User: Which surface of the heavy metal-associated protein does this minibinder cover?

Target: MTIVKYKTNIHCGSCIKSVTPVLNNLDNIDLWKVDLEHDDKILEVTIDDEDKNSVVEAVKSAGFEIEEIQ

Starting binder: SRMRMMIVKFYLRILRAYIERLQEMRRQGRVRPAHEQAALDSAISFYDWLAEEVRRAEENGWEIPEDDLENMESALRVEIRFLRDALEEILRNN

A model of the two together, with the target as the first chain:
């Protein structure tokens, strides 16, 4: 399992409402968390494999910006 | 867990109280800048969705996963803070 962090613009409860179903539909992730207190709104995801792009595509489909960070 | 669900329900009641207070202030014309209007609208949308998710889970005997409850609780704290700050700003500016 690998922890991946992303910079996002997920910033509020309404944003969590929108992104929750698309992230929960991903079969390759174990858990996800957004640090709403961080300036970059860090999304942290624990991934079963190395398919980091499925997270990016899911978050974009919900209408948010996202970029993988190290 | 049953405890984290109880915490989420407690925060939902707090958020509802802030929403009701700020909606009354909006009816009085006291919610003016765009960011306060947006914060209230966002909080209402989030509250309606989450309250319904909790209600449906309890009605059907479904267990909300612990990780989802943690994200819901975190989002609730942020929304409560946004509305508390808006209320304090309104009260201080008059």
């Amino acid at each position: 399992m690998t922890i991946v962090k992303y910079k996002t613009n997920i910033h509020c409860g309404s944003c969590i409402k929108s992104v929750t179903p698309v992230l929960n539909n991903l079969d390759n992730i174990d858990l996800w968390k957004v640090d709403l207190e961080h300036d970059d709104k860090i999304l942290e995801v624990t991934i079963d494999d190395e398919d980091k792009n499925s997270v990016v595509e899911a978050v974009k489909s919900a209408g948010f910006e996202i970029e993988e960070i190290q | 867990s049953r405890m984290r669900m109880m915490i989420v329900k407690f925060y939902l009641r707090i958020l509802r109280a802030y929403i009701e207070r700020l909606q009354e202030m909006r009816r009085q014309g006291r919610v003016r800048p765009a960011h306060e209007q947006a914060a209230l609208d966002s909080a209402i949308s989030f509250y309606d969705w989450l309250a319904e998710e909790v209600r449906r889970a309890e009605e059907n005997g479904w267990e909300i996963p612990e990780d989802d409850l943690e994200n819901m609780e975190s989002a609730l704290r942020v929304e409560i803070r946004f509305l508390r700050d808006a209320l304090e700003e309104i009260l201080r500016n008059n």

Advisor: It covers the target helix bearing G13, I16, K17 and N24, the strand from L31 to V34, and loop residues C12, L36 and E37. Binder helix 2 meets the target helix, while helix 3 reaches across helix, strand and loops. All structures and binding effects here are predictions rather than measurements, and may be mistaken.

User: The first trial makes two binder replacements, F46S and R81H. What happens?

Advisor: Computed binding goes down sharply, so the start remains the parent sequence, the best design so far. In it, F46 rests against target G13 and R81 forms a salt bridge with target E37. Serine removes the ring, and histidine is shorter than arginine and mostly neutral. The variant cannot be placed reliably on the target, and either change could be responsible.

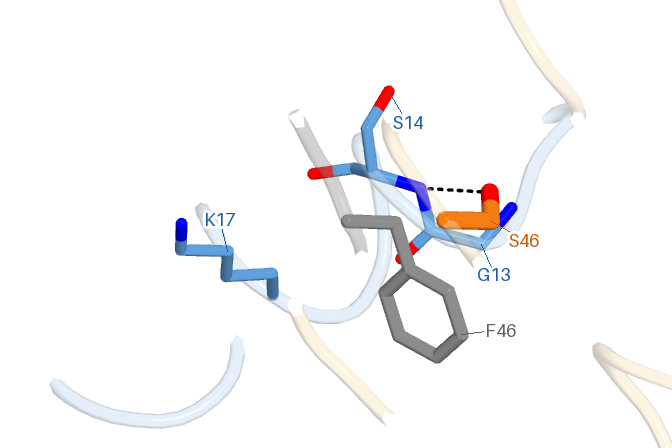
F46S near target G13, S14 and K17, with the old side chain gray, the new one orange and target residues blue. The close-ups each come from a single predicted structure, whose polar contacts are dashed; the description keeps to bonds found in a majority of the models.

User: What does D67W do on helix 3?

Advisor: It scores above the parent sequence and is carried forward. Aspartate touches only target L31, whereas tryptophan lies along L31, W32 and K33. The broad ring probably buries more of the strand, outweighing the loss of binder A75's contact with target I16.

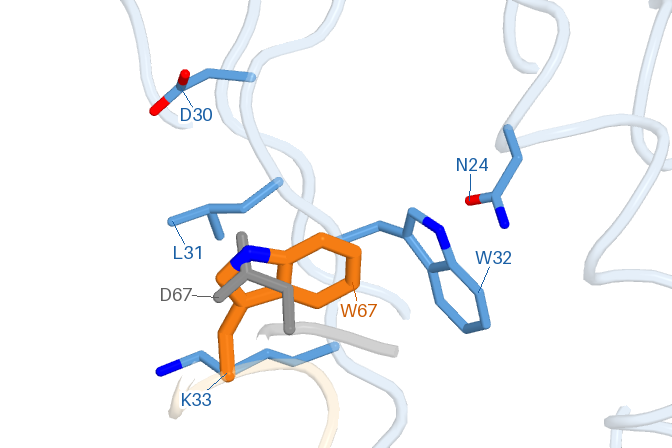
D67W beside target L31, W32 and K33.

User: How about E79H, farther along that helix?

Advisor: This scores far below the parent sequence. E79 sits against target G13 and hydrogen bonds to its backbone, while the histidine variant has no dependable bound position. G13 lies at the start of a helix, where exposed backbone NH groups often favor a negative side chain, so histidine may be a poor substitute.

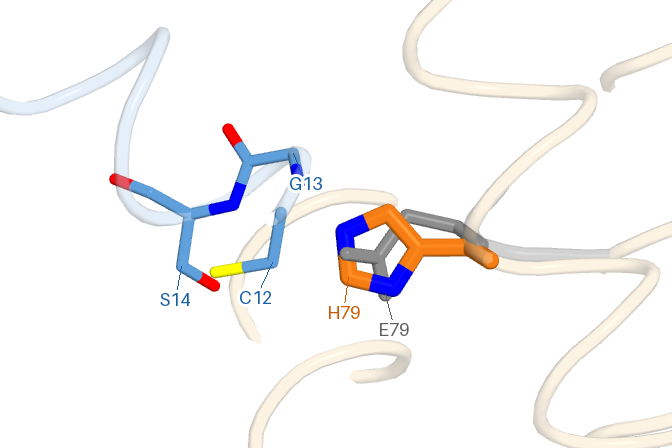
E79H near target C12, G13 and S14.

User: And N71F?

Advisor: Computed binding goes down a long way. Binder N71 touches target W32 and K33 and hydrogen bonds to the backbone of W32 and V34. Phenylalanine's ring cannot make those bonds, which may be why no convincing complex emerges.

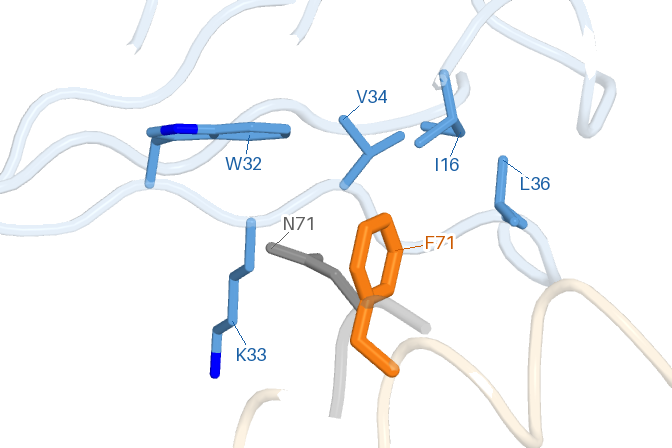
N71F with target W32, K33 and V34.

User: What if the replacement at 79 is E79Q?

Advisor: It scores far below the parent sequence. Glutamine keeps both the packing and the backbone hydrogen bond at target G13, so the contacts do not explain the drop. Since it has nearly glutamate's shape but is neutral, the negative charge probably matters, which also fits histidine's result.

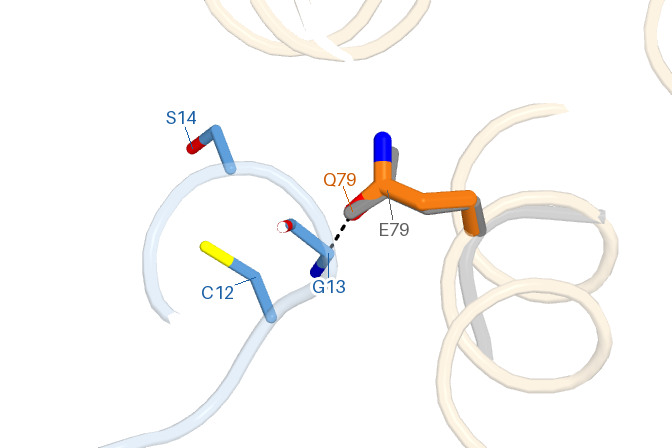
E79Q beside target C12, G13 and S14.

User: How does W67H compare?

Advisor: Computed binding goes down, and W67 stays. Histidine reaches target L31 but gives up W32 and K33, although binder A75 regains target I16. Like aspartate, the smaller ring seems to cover too little of the strand.

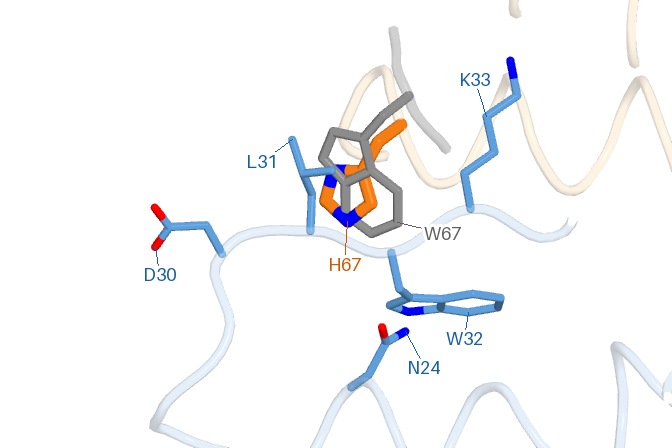
W67H alongside target L31, W32 and K33.

User: What comes of S74L, in the middle of helix 3?

Advisor: Computed binding goes up, and L74 joins W67 in the parent sequence. Serine only grazes target V34 and L36, while leucine settles against the loop at D35, L36 and E37. Even acidic residues offer carbon surface, and the larger nonpolar side chain plausibly buries some of it.

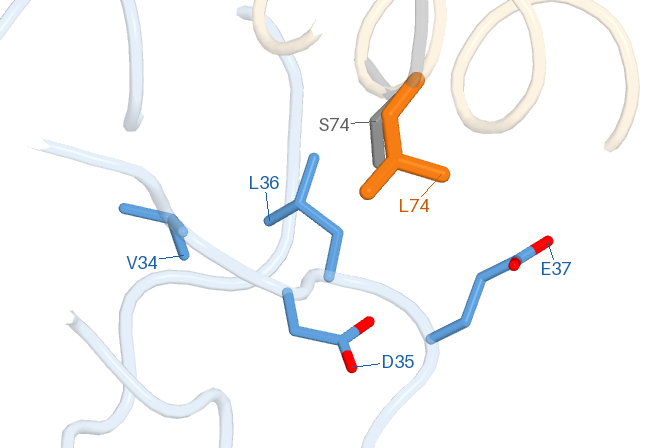
S74L next to target V34, D35, L36 and E37.

User: What about lengthening the amide with N71Q?

Advisor: The variant scores far below the parent sequence. Asparagine touches target W32 and bonds to the backbone of W32 and V34, but glutamine retains only the V34 bond. A salt bridge from binder E70 to target K33 also disappears. In this setting, the extra carbon may disturb the fit along the strand.

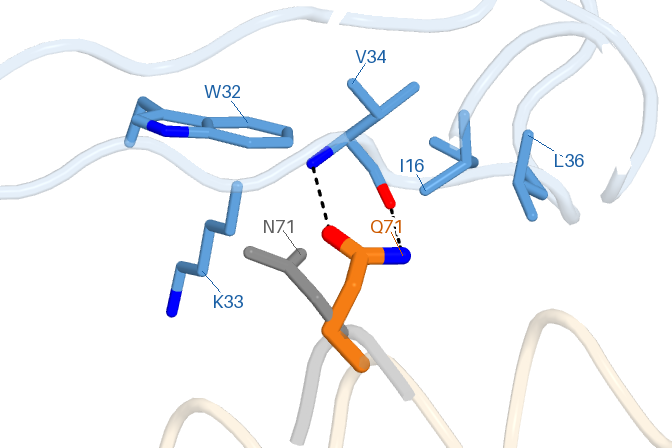
N71Q facing target W32, K33 and V34.

User: How does D68M fare?

Advisor: It scores far above the parent sequence and is kept. D68 hydrogen bonds to target N24 in the starting design, but by this stage has no consistent partner. Methionine leans on target W32, and binder A75 again meets target I16. A flexible nonpolar chain likely suits this aromatic neighborhood better than an unpaired charge.

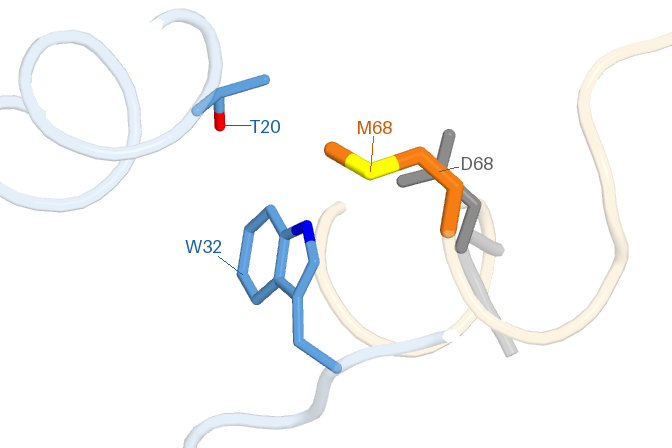
D68M near target T20 and W32.

User: What is the effect of A75T?

Advisor: Computed binding goes down steeply. Alanine fits against target I16, whereas threonine only brushes G13. Binder M68 also loses target W32, and binder L74 loses target D35 and L36. These scattered losses suggest that the branched side chain shifts how this version of the binder sits.

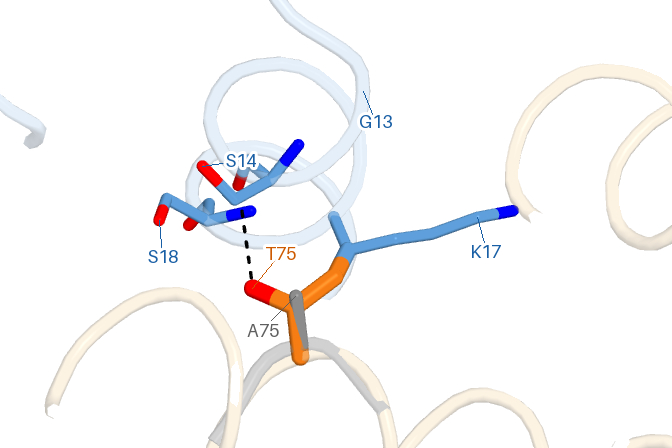
A75T near target G13, S14 and K17, with the old binder laid onto the new pose.

User: And L74M together with V78L?

Advisor: The pair scores far below the parent sequence. Position 74 trades target E37 for V34 while keeping D35 and L36, and position 78 still touches L36. Binder M68 comes away from target W32. Longer side chains at the loop might tilt the helix, but this trial cannot separate the two replacements.

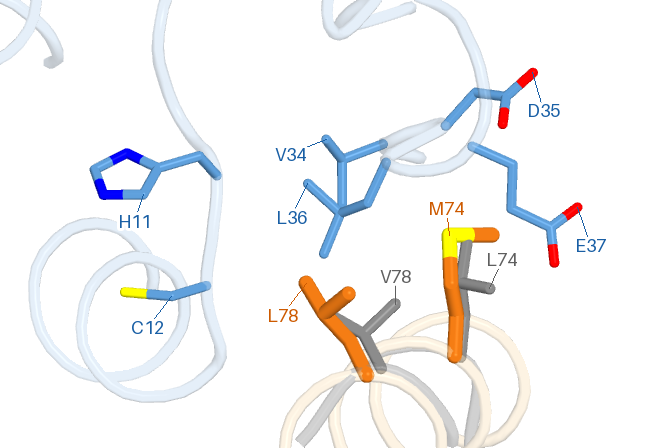
L74M and V78L with target C12, V34, D35, L36 and E37.

User: Does M72Y change anything?

Advisor: It scores about level with the parent sequence, which keeps M72. Neither side chain at this helix 3 position holds a lasting contact with the target. Binder M68 picks up target T20, with no evident benefit.

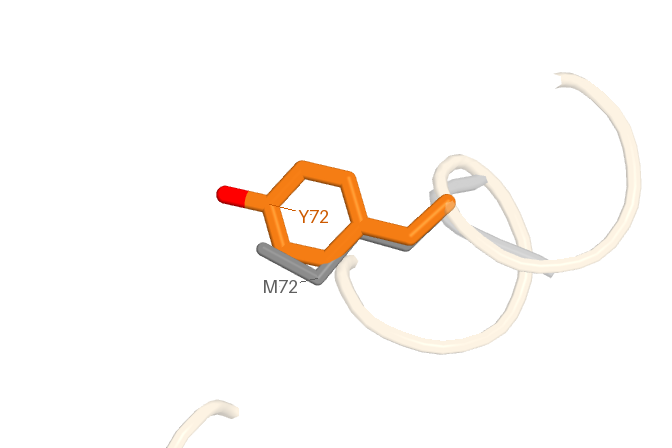
M72Y, with no target residue close enough to be drawn.

User: What happens with F46I and R77L?

Advisor: Computed binding goes down markedly. On helix 2, isoleucine keeps target G13 and adds S14 and K17, but on helix 3, leucine removes R77's salt bridge with target E37. Binder L74 also loses target D35 and E37, and binder V78 moves from target L36 to C12. A looser hold on that loop may outweigh the gains elsewhere, though neither replacement is tested alone.

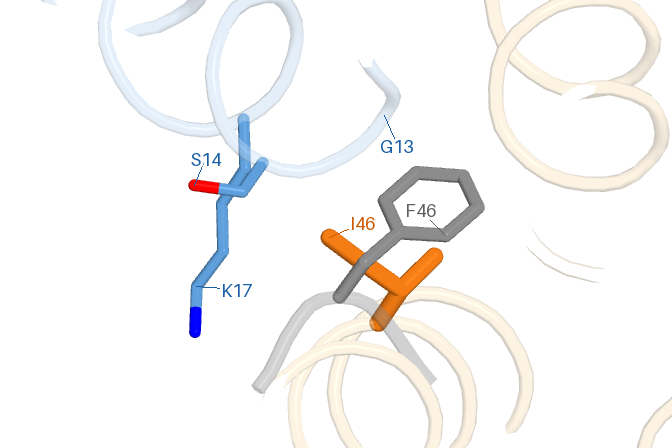
F46I beside target G13, S14 and K17.

User: How about W49A on helix 2?

Advisor: That scores far below the parent sequence. Tryptophan covers target K17 and T20, and with alanine the binder's placement becomes uncertain. A wide ring can lie against the carbon portions of lysine and threonine, support that a methyl group presumably cannot supply.

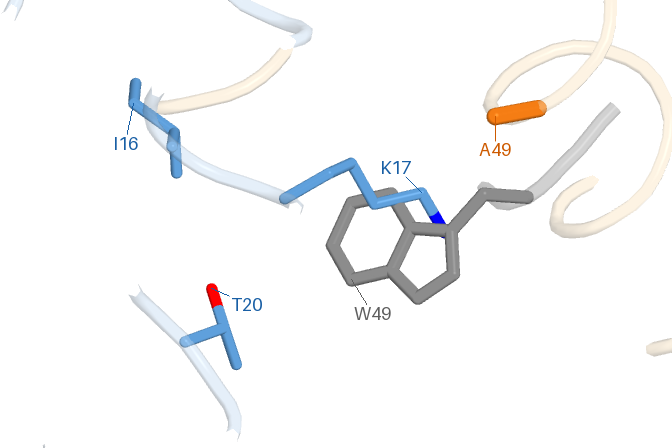
W49A facing target I16, K17 and T20.

User: What does pairing M5L with N71Q give?

Advisor: Computed binding goes down, so neither is adopted here. Position 5, on helix 1, has no regular target contact either way. Q71 touches target W32, K33 and V34, but keeps only the V34 backbone bond. Binder M68, L74 and A75 lose target W32, D35 and I16, respectively. That resembles the earlier glutamine result, although an indirect effect of M5L remains possible.

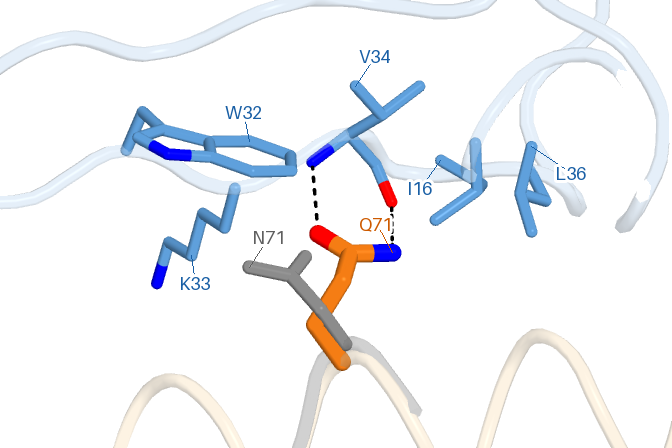
N71Q among target I16, W32, K33 and V34.

User: And N71Q with A75T?

Advisor: Together they score above the parent sequence, and both are carried forward. Q71 gives up asparagine's bond to target W32 but lies along W32, K33 and V34, still bonded to the V34 backbone. T75 keeps alanine's contact with target I16 and adds L36. Binder S42 gains a backbone hydrogen bond to target S14, while binder L74 loses target D35.

A75T alone scores far below this same parent sequence, and both N71Q variants with A75 score below theirs. The two positions are one helical turn apart, so they may accommodate each other in a slightly different fit.

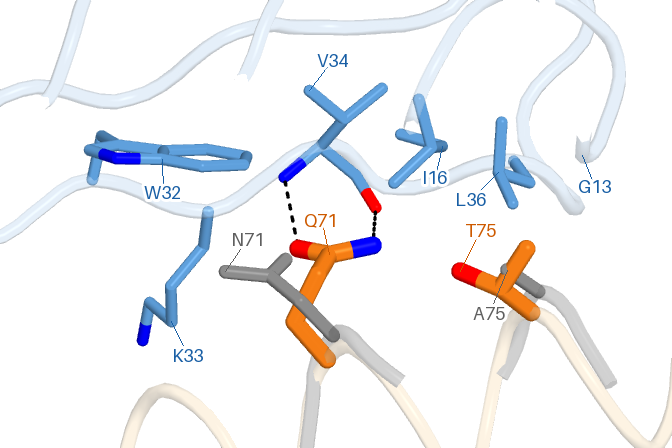
N71Q and A75T with target I16, W32, K33, V34 and L36.

User: What follows from S45N and E79G?

Advisor: Computed binding goes down heavily. In the parent sequence, S45 hydrogen bonds to target K17 and E79 to the backbone of target G13; the variant yields no trustworthy arrangement. Glycine removes the charge and can destabilize a helix. This fits the other results at 79, but S45N may contribute too.

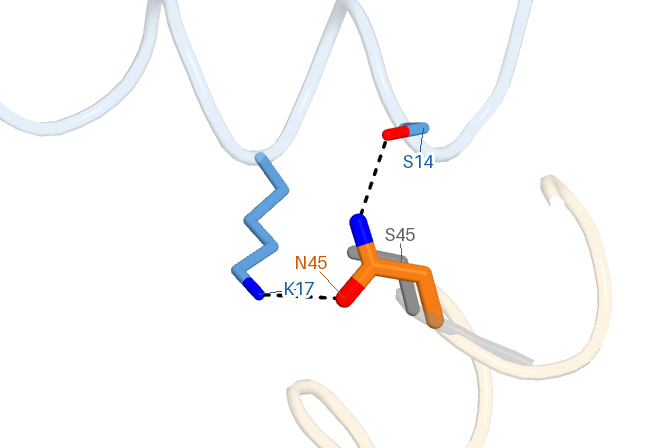
S45N near target S14 and K17.

User: How does Q71M do?

Advisor: It scores far below the parent sequence. Glutamine lines the target strand and bonds to the V34 backbone, whereas methionine leaves the binding position unresolved. It has similar reach but no amide, so, as with phenylalanine, lost hydrogen bonding is the likely cause.

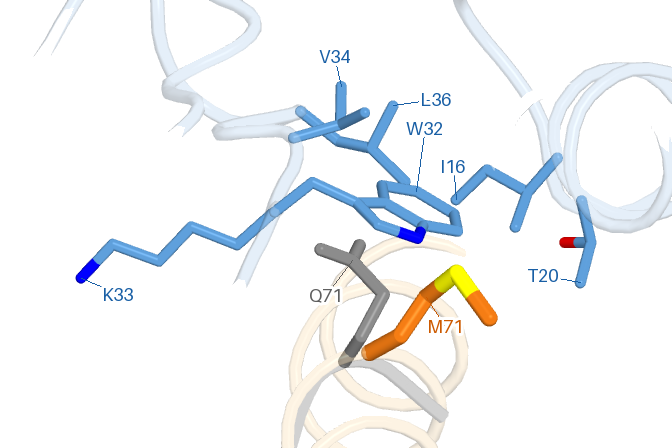
Q71M alongside target W32, K33 and V34.

User: What about M68Y?

Advisor: Computed binding is essentially unchanged, and M68 stays. Tyrosine contacts target T20 instead of W32, and binder M72 gains target I16. The site seems to accept different large, uncharged side chains.

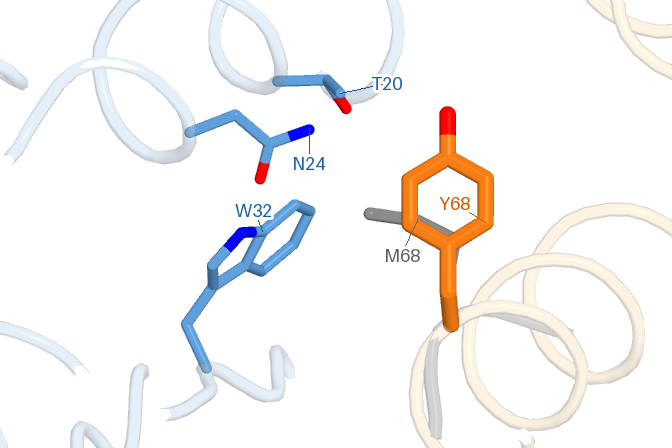
M68Y with target T20, N24 and W32.

User: Which design ranks highest overall, and what does this target want from a binder?

Advisor: The highest-ranked design carries D67W, D68M, N71Q, S74L and A75T, and its computed binding is far above that of the start.

Its sequence is: SRMRMMIVKFYLRILRAYIERLQEMRRQGRVRPAHEQAALDSAISFYDWLAEEVRRAEENGWEIPEWMLEQMELTLRVEIRFLRDALEEILRNN

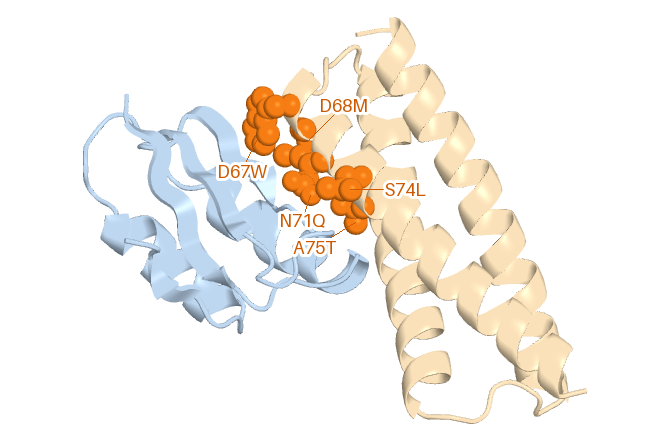
The whole final complex, with the target pale blue, the binder pale orange and side chains that differ from the start shown as orange spheres.

The predictions favor large, uncharged side chains along the target's strand and adjoining loop. That means tryptophan at binder 67 over target L31 and W32, methionine at 68 against W32 (tyrosine does about as well), and leucine at 74 against E37. Between them, they favor an amide at binder 71 that bonds to the strand's backbone, matched to its neighbor: N71 with A75 or, better, Q71 with T75.

At the target helix, they favor a negative glutamate at binder 79 by target G13, and the broad ring of binder W49 over target K17 and T20. Binder S45, F46, R77, V78 and R81 are reasonable to retain, though each is changed only in a pair.

The predictions argue against removing the charge at 79, putting a nonpolar side chain at 71, shrinking the tryptophans at 49 or 67, or changing only one of 71 and 75.